The starting design is a 72-residue minibinder that lays its third strand alongside a strand of its target, a bacterial HicB family antitoxin from a toxin-antitoxin system. The binder's second strand faces a helical part of the target, while its helix rests against the target's strands and an adjoining loop.

Target sequence: MMEHKGYLAHTEFDDEGNVFHGEVVNVRDVITFQGKTVEELRRAFQDSVEDYLTFCADRGEEPERPFAGRFTVRLSPEQHRRVVLAAEKAGKGIEKWMTKVVTQAAGSGTEGKSRKLSSQPLQPMRQTARRSS

Starting design: QRPLARDERELVLIDPETGRPIAIVMARRRPSGAWSLFVDAKSEARRERRRRLLLAAVRPDGTLDPALLRPQ

In silico complex, binder last:
């Protein structure tokens, strides 16, 4: 995924037009661009971000920061039900529950902080010998 | 930056289902001939619809679709 000054681009090939379409994805405002080659697309992306920043500066407005902390997921009806019930069981609103779960997974540290195996009897296999000295 | 400022245009985004104006789009034509399109989306519901329309508004040959983006 292309990155410029913290902004991220999603790109998609339009087979009918034989062209790449790009968009900035980590801000709420809509910024789009195109390119017929990877090189052209990368330059269009960079230039579109610079244009956006210049536009904001000319208006005396702060540009939206990349990684504003907002994204959307789509779940099947059954997945959605399970998420809602899990959040309720934890006594949390769905947004707070999701933030906790996703943040822990993104930390990639399943080992570090969660030494509370005693409060999670759901994983019997994790206690197999870790001593492979 | 100077050349991009003279290629800036304000266009009206048209809802293809109703034919009514939805928003003002800032459009800048790049030296390569490509378009950079920007529209304010202060709600997530409006963002998704406007995103789809802006992506569709650029024709395969790189020109803007006048049915979706019209001059003011």
């Amino acid at each position: 995924m292309m990155e410029h000054k913290g902004y991220l681009a999603h790109t998609e090939f339009d087979d009918e037009g034989n062209v790449f379409h790009g968009e900035v994805v980590n801000v709420r405002d809509v910024i789009t661009f195109q390119g017929k080659t990877v090189e052209e697309l990368r330059r269009a992306f960079q230039d579109s971000v610079e244009d956006y920043l210049t536009f904001c500066a000319d208006r005396g407005e702060e540009p939206e920061r990349p990684f504003a902390g907002r994204f959307t997921v789509r779940l099947s009806p059954e997945q959605h039900r399970r998420v809602v019930l899990a959040a309720e069981k934890a006594g949390k609103g769905i947004e707070k529950w999701m933030t906790k779960v996703v943040t822990q997974a993104a930390g990639s540290g399943t080992e570090g902080k969660s030494r509370k195996l005693s409060s999670q009897p759901l994983q019997p296999m994790r206690q197999t010998a870790r001593r492979s000295s | 930056q100077r050349p991009l400022a003279r290629d800036e245009r304000e266009l009206v985004l048209i809802d293809p289902e109703t034919g009514r104006p939805i928003a003002i789009v800032m459009a800048r034509r790049r030296p390569s001939g490509a378009w950079s399109l920007f529209v304010d989306a202060k709600s997530e519901a409006r963002r998704e619809r406007r995103r789809r329309l802006l992506l569709a508004a650029v024709r395969p040959d790189g020109t803007l679709d006048p049915a979706l983006l019209r001059p003011q």

All structures and binding outcomes described here are computed predictions, not measurements. Each design is made from, and compared with, the best one so far, called the template, which stays in place unless a mutation is said to be carried forward. Mutated positions always belong to the binder.

R28, on the binder's second strand, lies against target D51 and forms a salt bridge with it. Does R to K at position 28 weaken or strengthen the binder's grip?

Result: It greatly weakens the predicted grip, and no reliable bound arrangement emerges. Lysine keeps the positive charge, so arginine's reach or its broad hydrogen-bonding tip probably matters here.

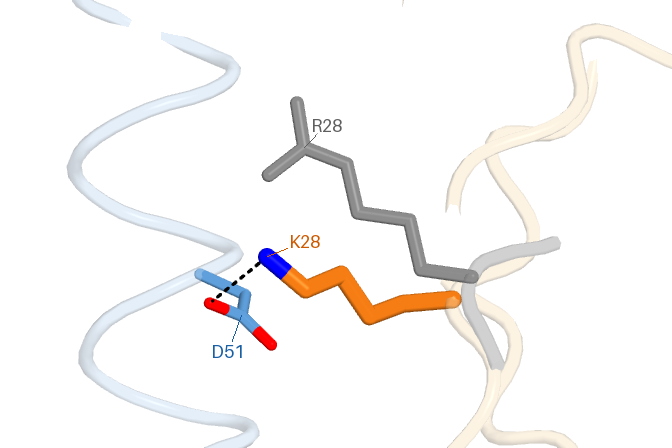
R to K at position 28 beside target D51, with the old side chain gray, the new one orange and the target blue. Dashes in these pictures mark polar contacts in a single prediction; the text follows the consensus of the predictions, so the two can differ.

The backbone of binder loop residue A41 hydrogen bonds to target D29, and R47 on the binder's helix bonds to the backbone of target V24, V27 and R28. What is the binding outcome of A to L at position 41 with R to D at position 47?

Result: Severely impaired binding is predicted, with no dependable placement. Aspartate cannot donate arginine's hydrogen bonds, a plausible cause, but the mutations are not tested separately.

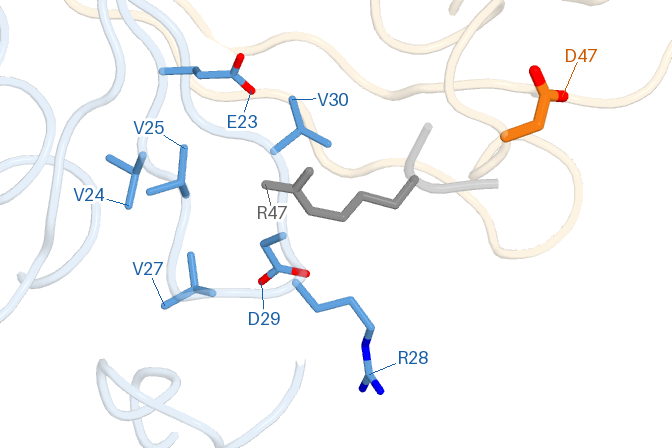
R to D at position 47, laid onto the template's pose, near target V24, V27 and R28.

R30, on the binder's second strand, forms salt bridges with target D47 and D51. Does R to A at position 30 tend to improve or spoil binding?

Result: It spoils predicted binding badly, leaving the binder's position uncertain. Alanine offers these acidic helical residues no countercharge, which likely explains the loss.

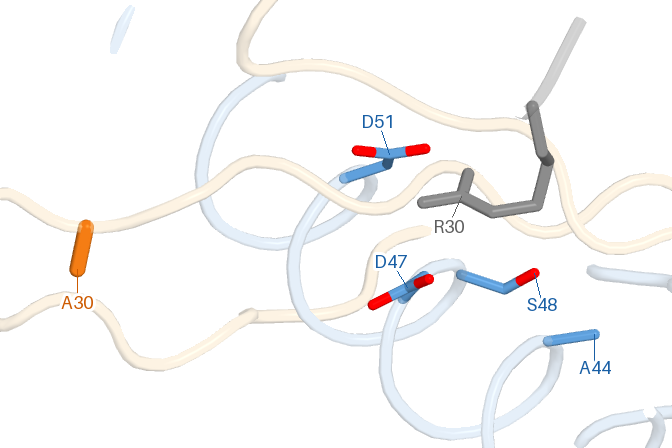
R to A at position 30, laid onto the template's pose, near target D47 and D51.

Binder R30 also rests against target D47. Would a design with R to T at position 30 outcompete the template?

Result: No, it is predicted to lose heavily, again without a trustworthy pose. Threonine is polar but short and neutral, suggesting that polarity cannot replace length and charge.

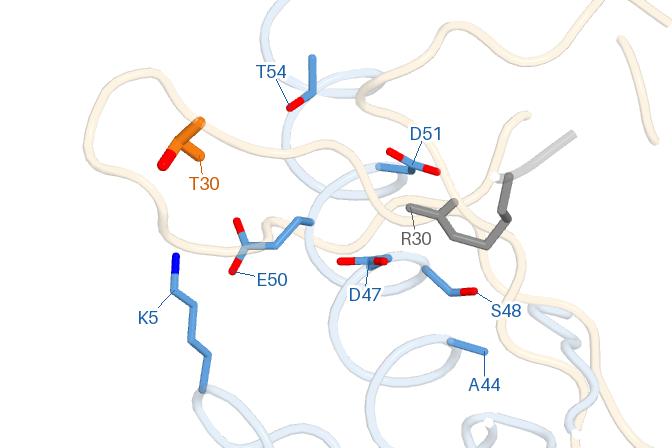
R to T at position 30, laid onto the template's pose, near target A44, D47 and D51.

D40, in the loop after the binder's third strand, only grazes target D29. Does D to R at position 40 weaken or strengthen the grip?

Result: It strengthens the predicted grip and is carried forward. R40 forms salt bridges with target D29 and E61, bonds to the backbone of E62 and lies against C56. Elsewhere, binder E10 pairs with target R59. A long, positive side chain probably suits this acidic patch much as the old negative one opposes it.

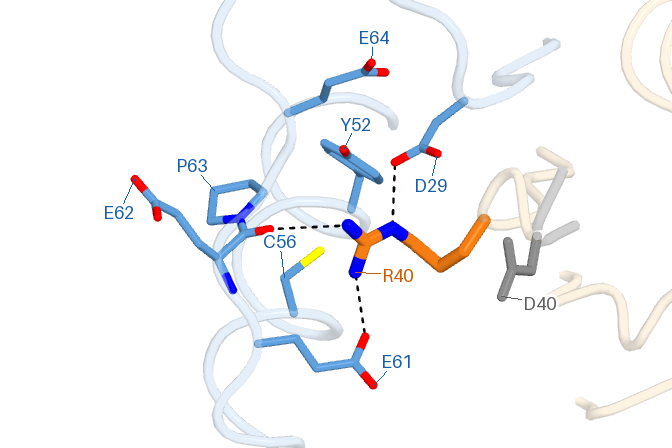
D to R at position 40 among target D29, C56, E61 and E62.

R51, on the binder's helix, forms a salt bridge with target E23 and leans on V30. How does binding fare with R to T at position 51?

Result: Predicted binding is greatly impaired, and the binder cannot be placed with confidence. Threonine removes the charge and is probably too short to cover these strand residues.

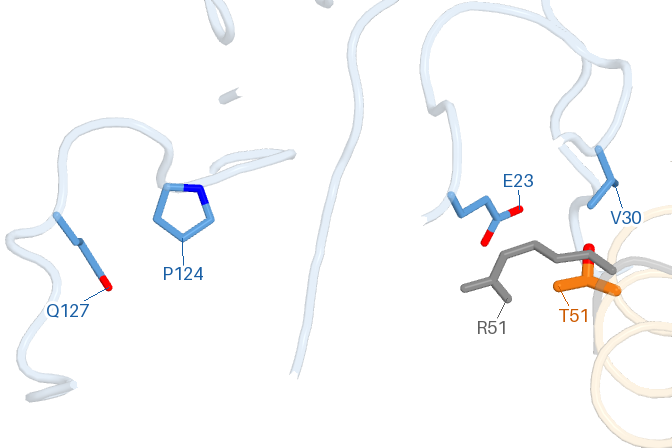
R to T at position 51 near target E23 and V30.

Binder R40 engages target D29, C56, E61 and E62, whereas R52 on the binder's helix has no consistent partner. Does R to F at position 40 with R to E at position 52 tend to improve or spoil binding?

Result: It tends to spoil predicted binding. F40 settles against target Y52, F55 and C56, but the salt bridges are gone. Aromatic packing seems a poor exchange for them, although the charge reversal at position 52 may contribute.

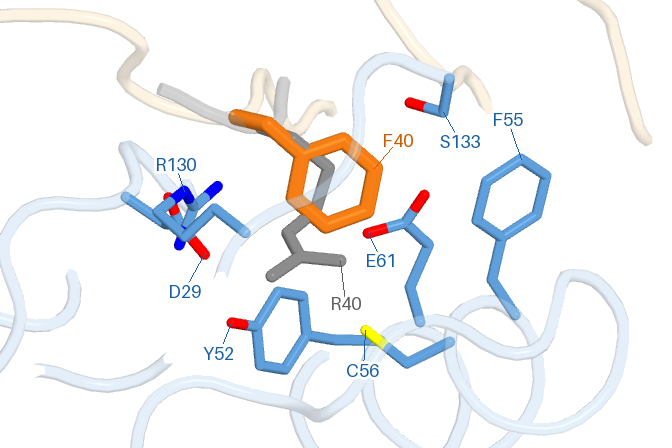
R to F at position 40 among target D29, Y52, F55, C56 and E61.

Binder R30 pairs with target D47 and D51, and binder R40 with target D29 and E61. Would R to N at position 30 with R to D at position 40 outcompete the template?

Result: No, it is expected to lose by a wide margin. N30 merely brushes target A44 and D47, and D40 scarcely reaches target D29. Losing positive charge opposite both acidic patches is the likely reason, with each mutation's share unknown.

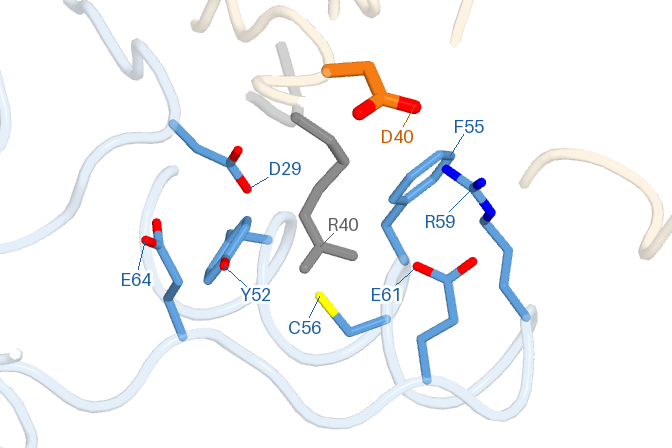
R to D at position 40 near target D29, C56 and E61.

F38, on the binder's third strand, nestles against target I31, Y52 and F55, while binder R47 bonds to the backbone of target V27 and R28. Does F to H at position 38 with R to D at position 47 weaken or strengthen the grip?

Result: It weakens the modelled grip. H38 still meets target Y52 and F55 and gains a hydrogen bond to D29, but leaves I31. D47 makes no lasting contact. Either poorer hydrophobic packing or the lost backbone bonds could be responsible.

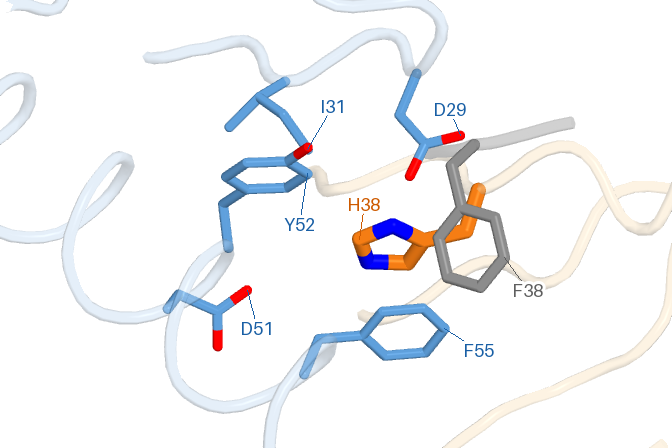
F to H at position 38, with the template laid onto the new pose, among target D29, I31, Y52 and F55.

On the binder's helix, E44 lies against target R28 and R50 has no regular contact. What is the binding outcome of E to W at position 44 with R to S at position 50?

Result: Improved binding is predicted, and both mutations are carried forward. W44 lies against target R28 and F67, S50 just brushes target V30, and the backbone of binder A41 gains a hydrogen bond to target R28. The broad indole ring plausibly covers more surface, though this design alone cannot assign the credit.

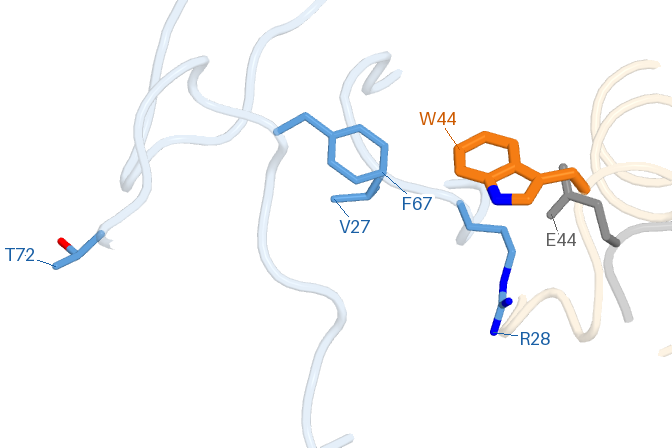
E to W at position 44 near target R28 and F67.

L37, on the binder's third strand, pairs backbone to backbone with target T32. Does L to Q at position 37 tend to improve or spoil binding?

Result: It badly spoils computed binding, even though Q37 keeps the pairing and adds hydrogen bonds to target T32. Nearby, binder W35 and S36 lose their bonds to target Q34 and S48, respectively. The polar side chain may unsettle the strand, costing more than its new bonds return.

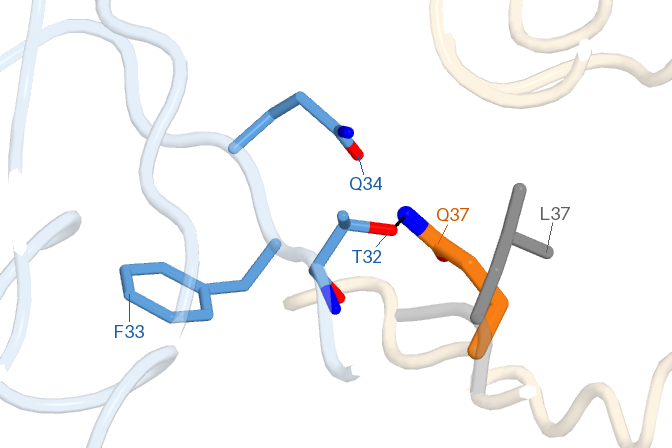
L to Q at position 37 beside target T32, F33 and Q34.

Binder R40 now touches target F55 as well as bridging to D29 and E61. Would R to D at position 40, on its own, outcompete the template?

Result: No, it is predicted to fall far behind. D40 puts a negative charge close to target D29, and binder A41 loses its bond to target R28. This single mutation supports the inference that the patch favors positive charge.

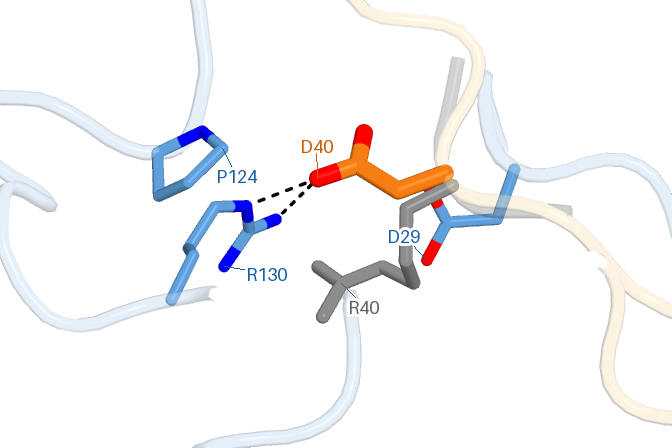
R to D at position 40, with the template laid onto the new pose, near target D29.

Binder F38 sits against target I31, D51, Y52 and F55, and the backbone of binder A41 bonds to target R28 and D29. Does F to D at position 38 with A to L at position 41 weaken or strengthen the grip?

Result: It sharply weakens the predicted grip. D38 retains only target I31, L41 keeps alanine's contacts, and binder R40 lets go of target C56 and E62. A charge in a largely hydrophobic site is the likelier cause, but an effect of the leucine cannot be excluded.

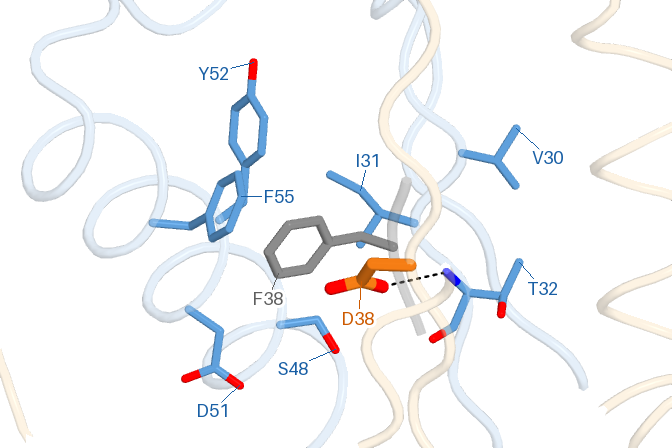
F to D at position 38 among target I31, D51, Y52 and F55.

V58, in the loop after the binder's helix, rests on target Q34. How does binding fare with V to L at position 58?

Result: Predicted binding improves, and the mutation is carried forward. L58 still rests on target Q34, which now pairs backbone to backbone with binder W35. Binder R30 gains a salt bridge to target E40, while binder R47 loses its bonds to target V24 and V27. The longer side chain may help seat this end of the paired strands.

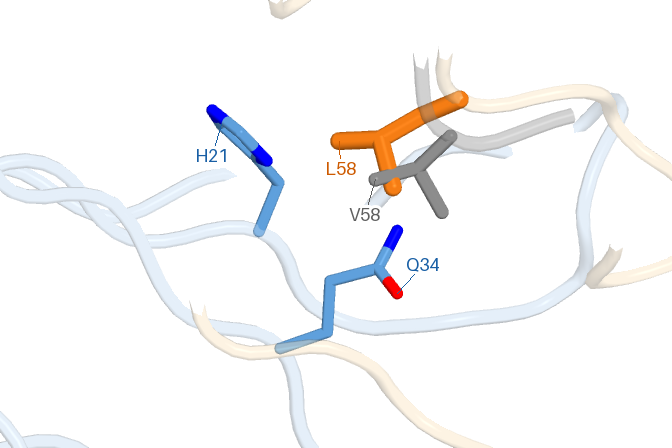
V to L at position 58 near target H21 and Q34.

In this template, binder W44 lies against target R28. Does W to E at position 44 tend to improve or spoil binding?

Result: It tends to spoil modelled binding. E44 hardly touches target R28 despite their opposite charges. With binder S50 unchanged, this suggests that tryptophan itself helps, probably by giving the arginine a flat surface to lie on.

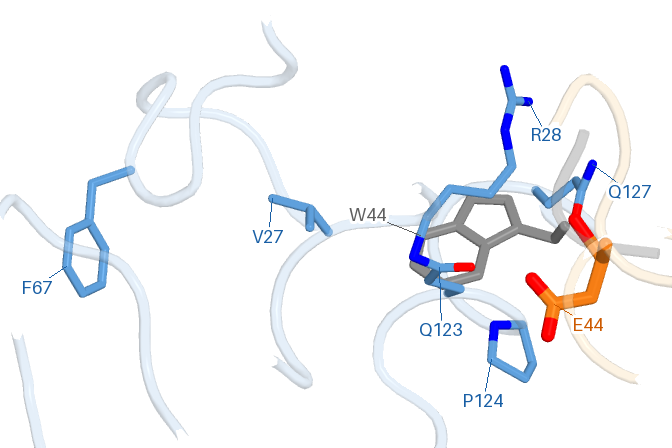
W to E at position 44 near target V27, R28 and F67.

A34, on the binder's third strand, touches target Q34, and binder R40 holds the patch around target D29 and E61. Would A to S at position 34 with R to Y at position 40 outcompete the template?

Result: No, it is expected to lose heavily. S34 bonds to the backbone of target Q34, but binder W35 loses a bond to that residue. Y40 lies against target D29 and F55 without salt bridges. The missing charge fits the other losses at position 40, though serine may add to the damage.

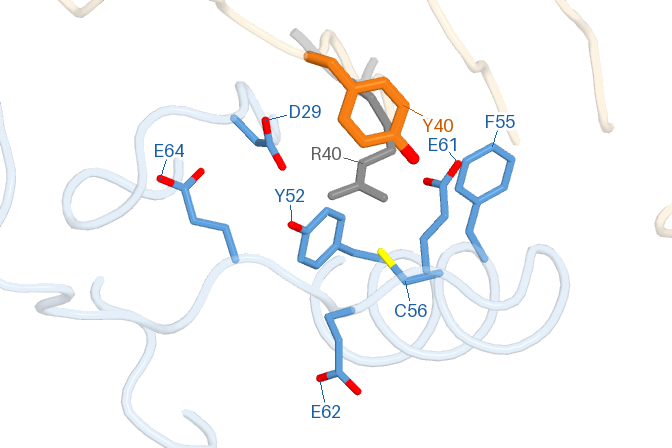
R to Y at position 40 among target D29, F55, C56 and E61.

L54, on the binder's helix, makes hydrophobic contact with target V30. Does L to F at position 54 weaken or strengthen the grip?

Result: It greatly weakens the computed grip. F54 finds no stable contact, the binder shifts, and binder R30 and S32 lose hold of target E40. The rigid ring probably does not fit where leucine does.

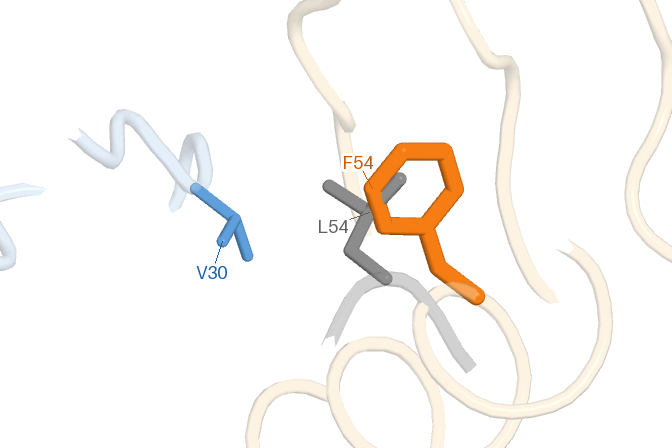
L to F at position 54 near target V30.

V39, on the binder's third strand, touches target V30 and pairs with its backbone, while binder W44 covers target R28. What is the binding outcome of V to I at position 39 with W to E at position 44?

Result: Predicted binding is essentially unchanged, so the template stays. I39 keeps valine's contacts and E44 lies against target R28, with the binder in a shifted pose. Since the same mutation at position 44 does worse alone, isoleucine may compensate, but its contacts do not show how.

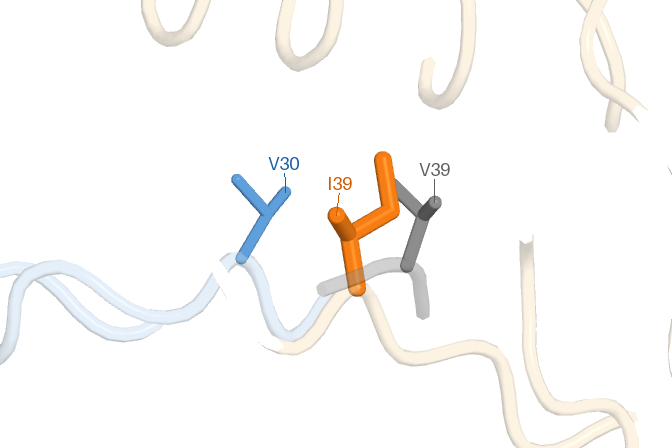
V to I at position 39 beside target V30.

The best design overall carries D to R at position 40, E to W at position 44, R to S at position 50 and V to L at position 58. It is predicted to bind far better than the starting design, and its interface is modelled with confidence.

Final design: QRPLARDERELVLIDPETGRPIAIVMARRRPSGAWSLFVRAKSWARRERSRRLLLAALRPDGTLDPALLRPQ

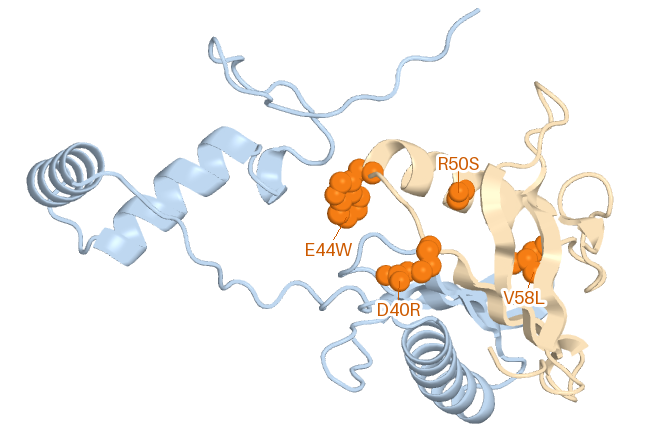
The final complex, with the target pale blue, the binder pale orange and the side chains that differ from the start as orange spheres.

The predictions favor a binder whose strand pairs with target V30, T32 and Q34 through positions 39, 37 and 35. Around that pairing they favor well-fitted hydrophobic side chains: leucine at 37, phenylalanine at 38 against target I31, Y52 and F55, valine or perhaps isoleucine at 39, and leucines at 54 and 58. Tryptophan at 44 suits target R28.

They also favor arginine facing the target's acidic patches: position 28 for target D51, 30 for E40 and D47, 40 for D29 and E61, and 51 for E23. Arginine at 47 appears useful too, though it, like phenylalanine at 38, is only changed alongside other mutations. The predictions argue against shortening these arginines, even to lysine at 28, and against an acid at 40, glutamine at 37 or phenylalanine at 54. An added hydrogen bond or aromatic contact does not appear to repay a lost salt bridge or a disturbed strand.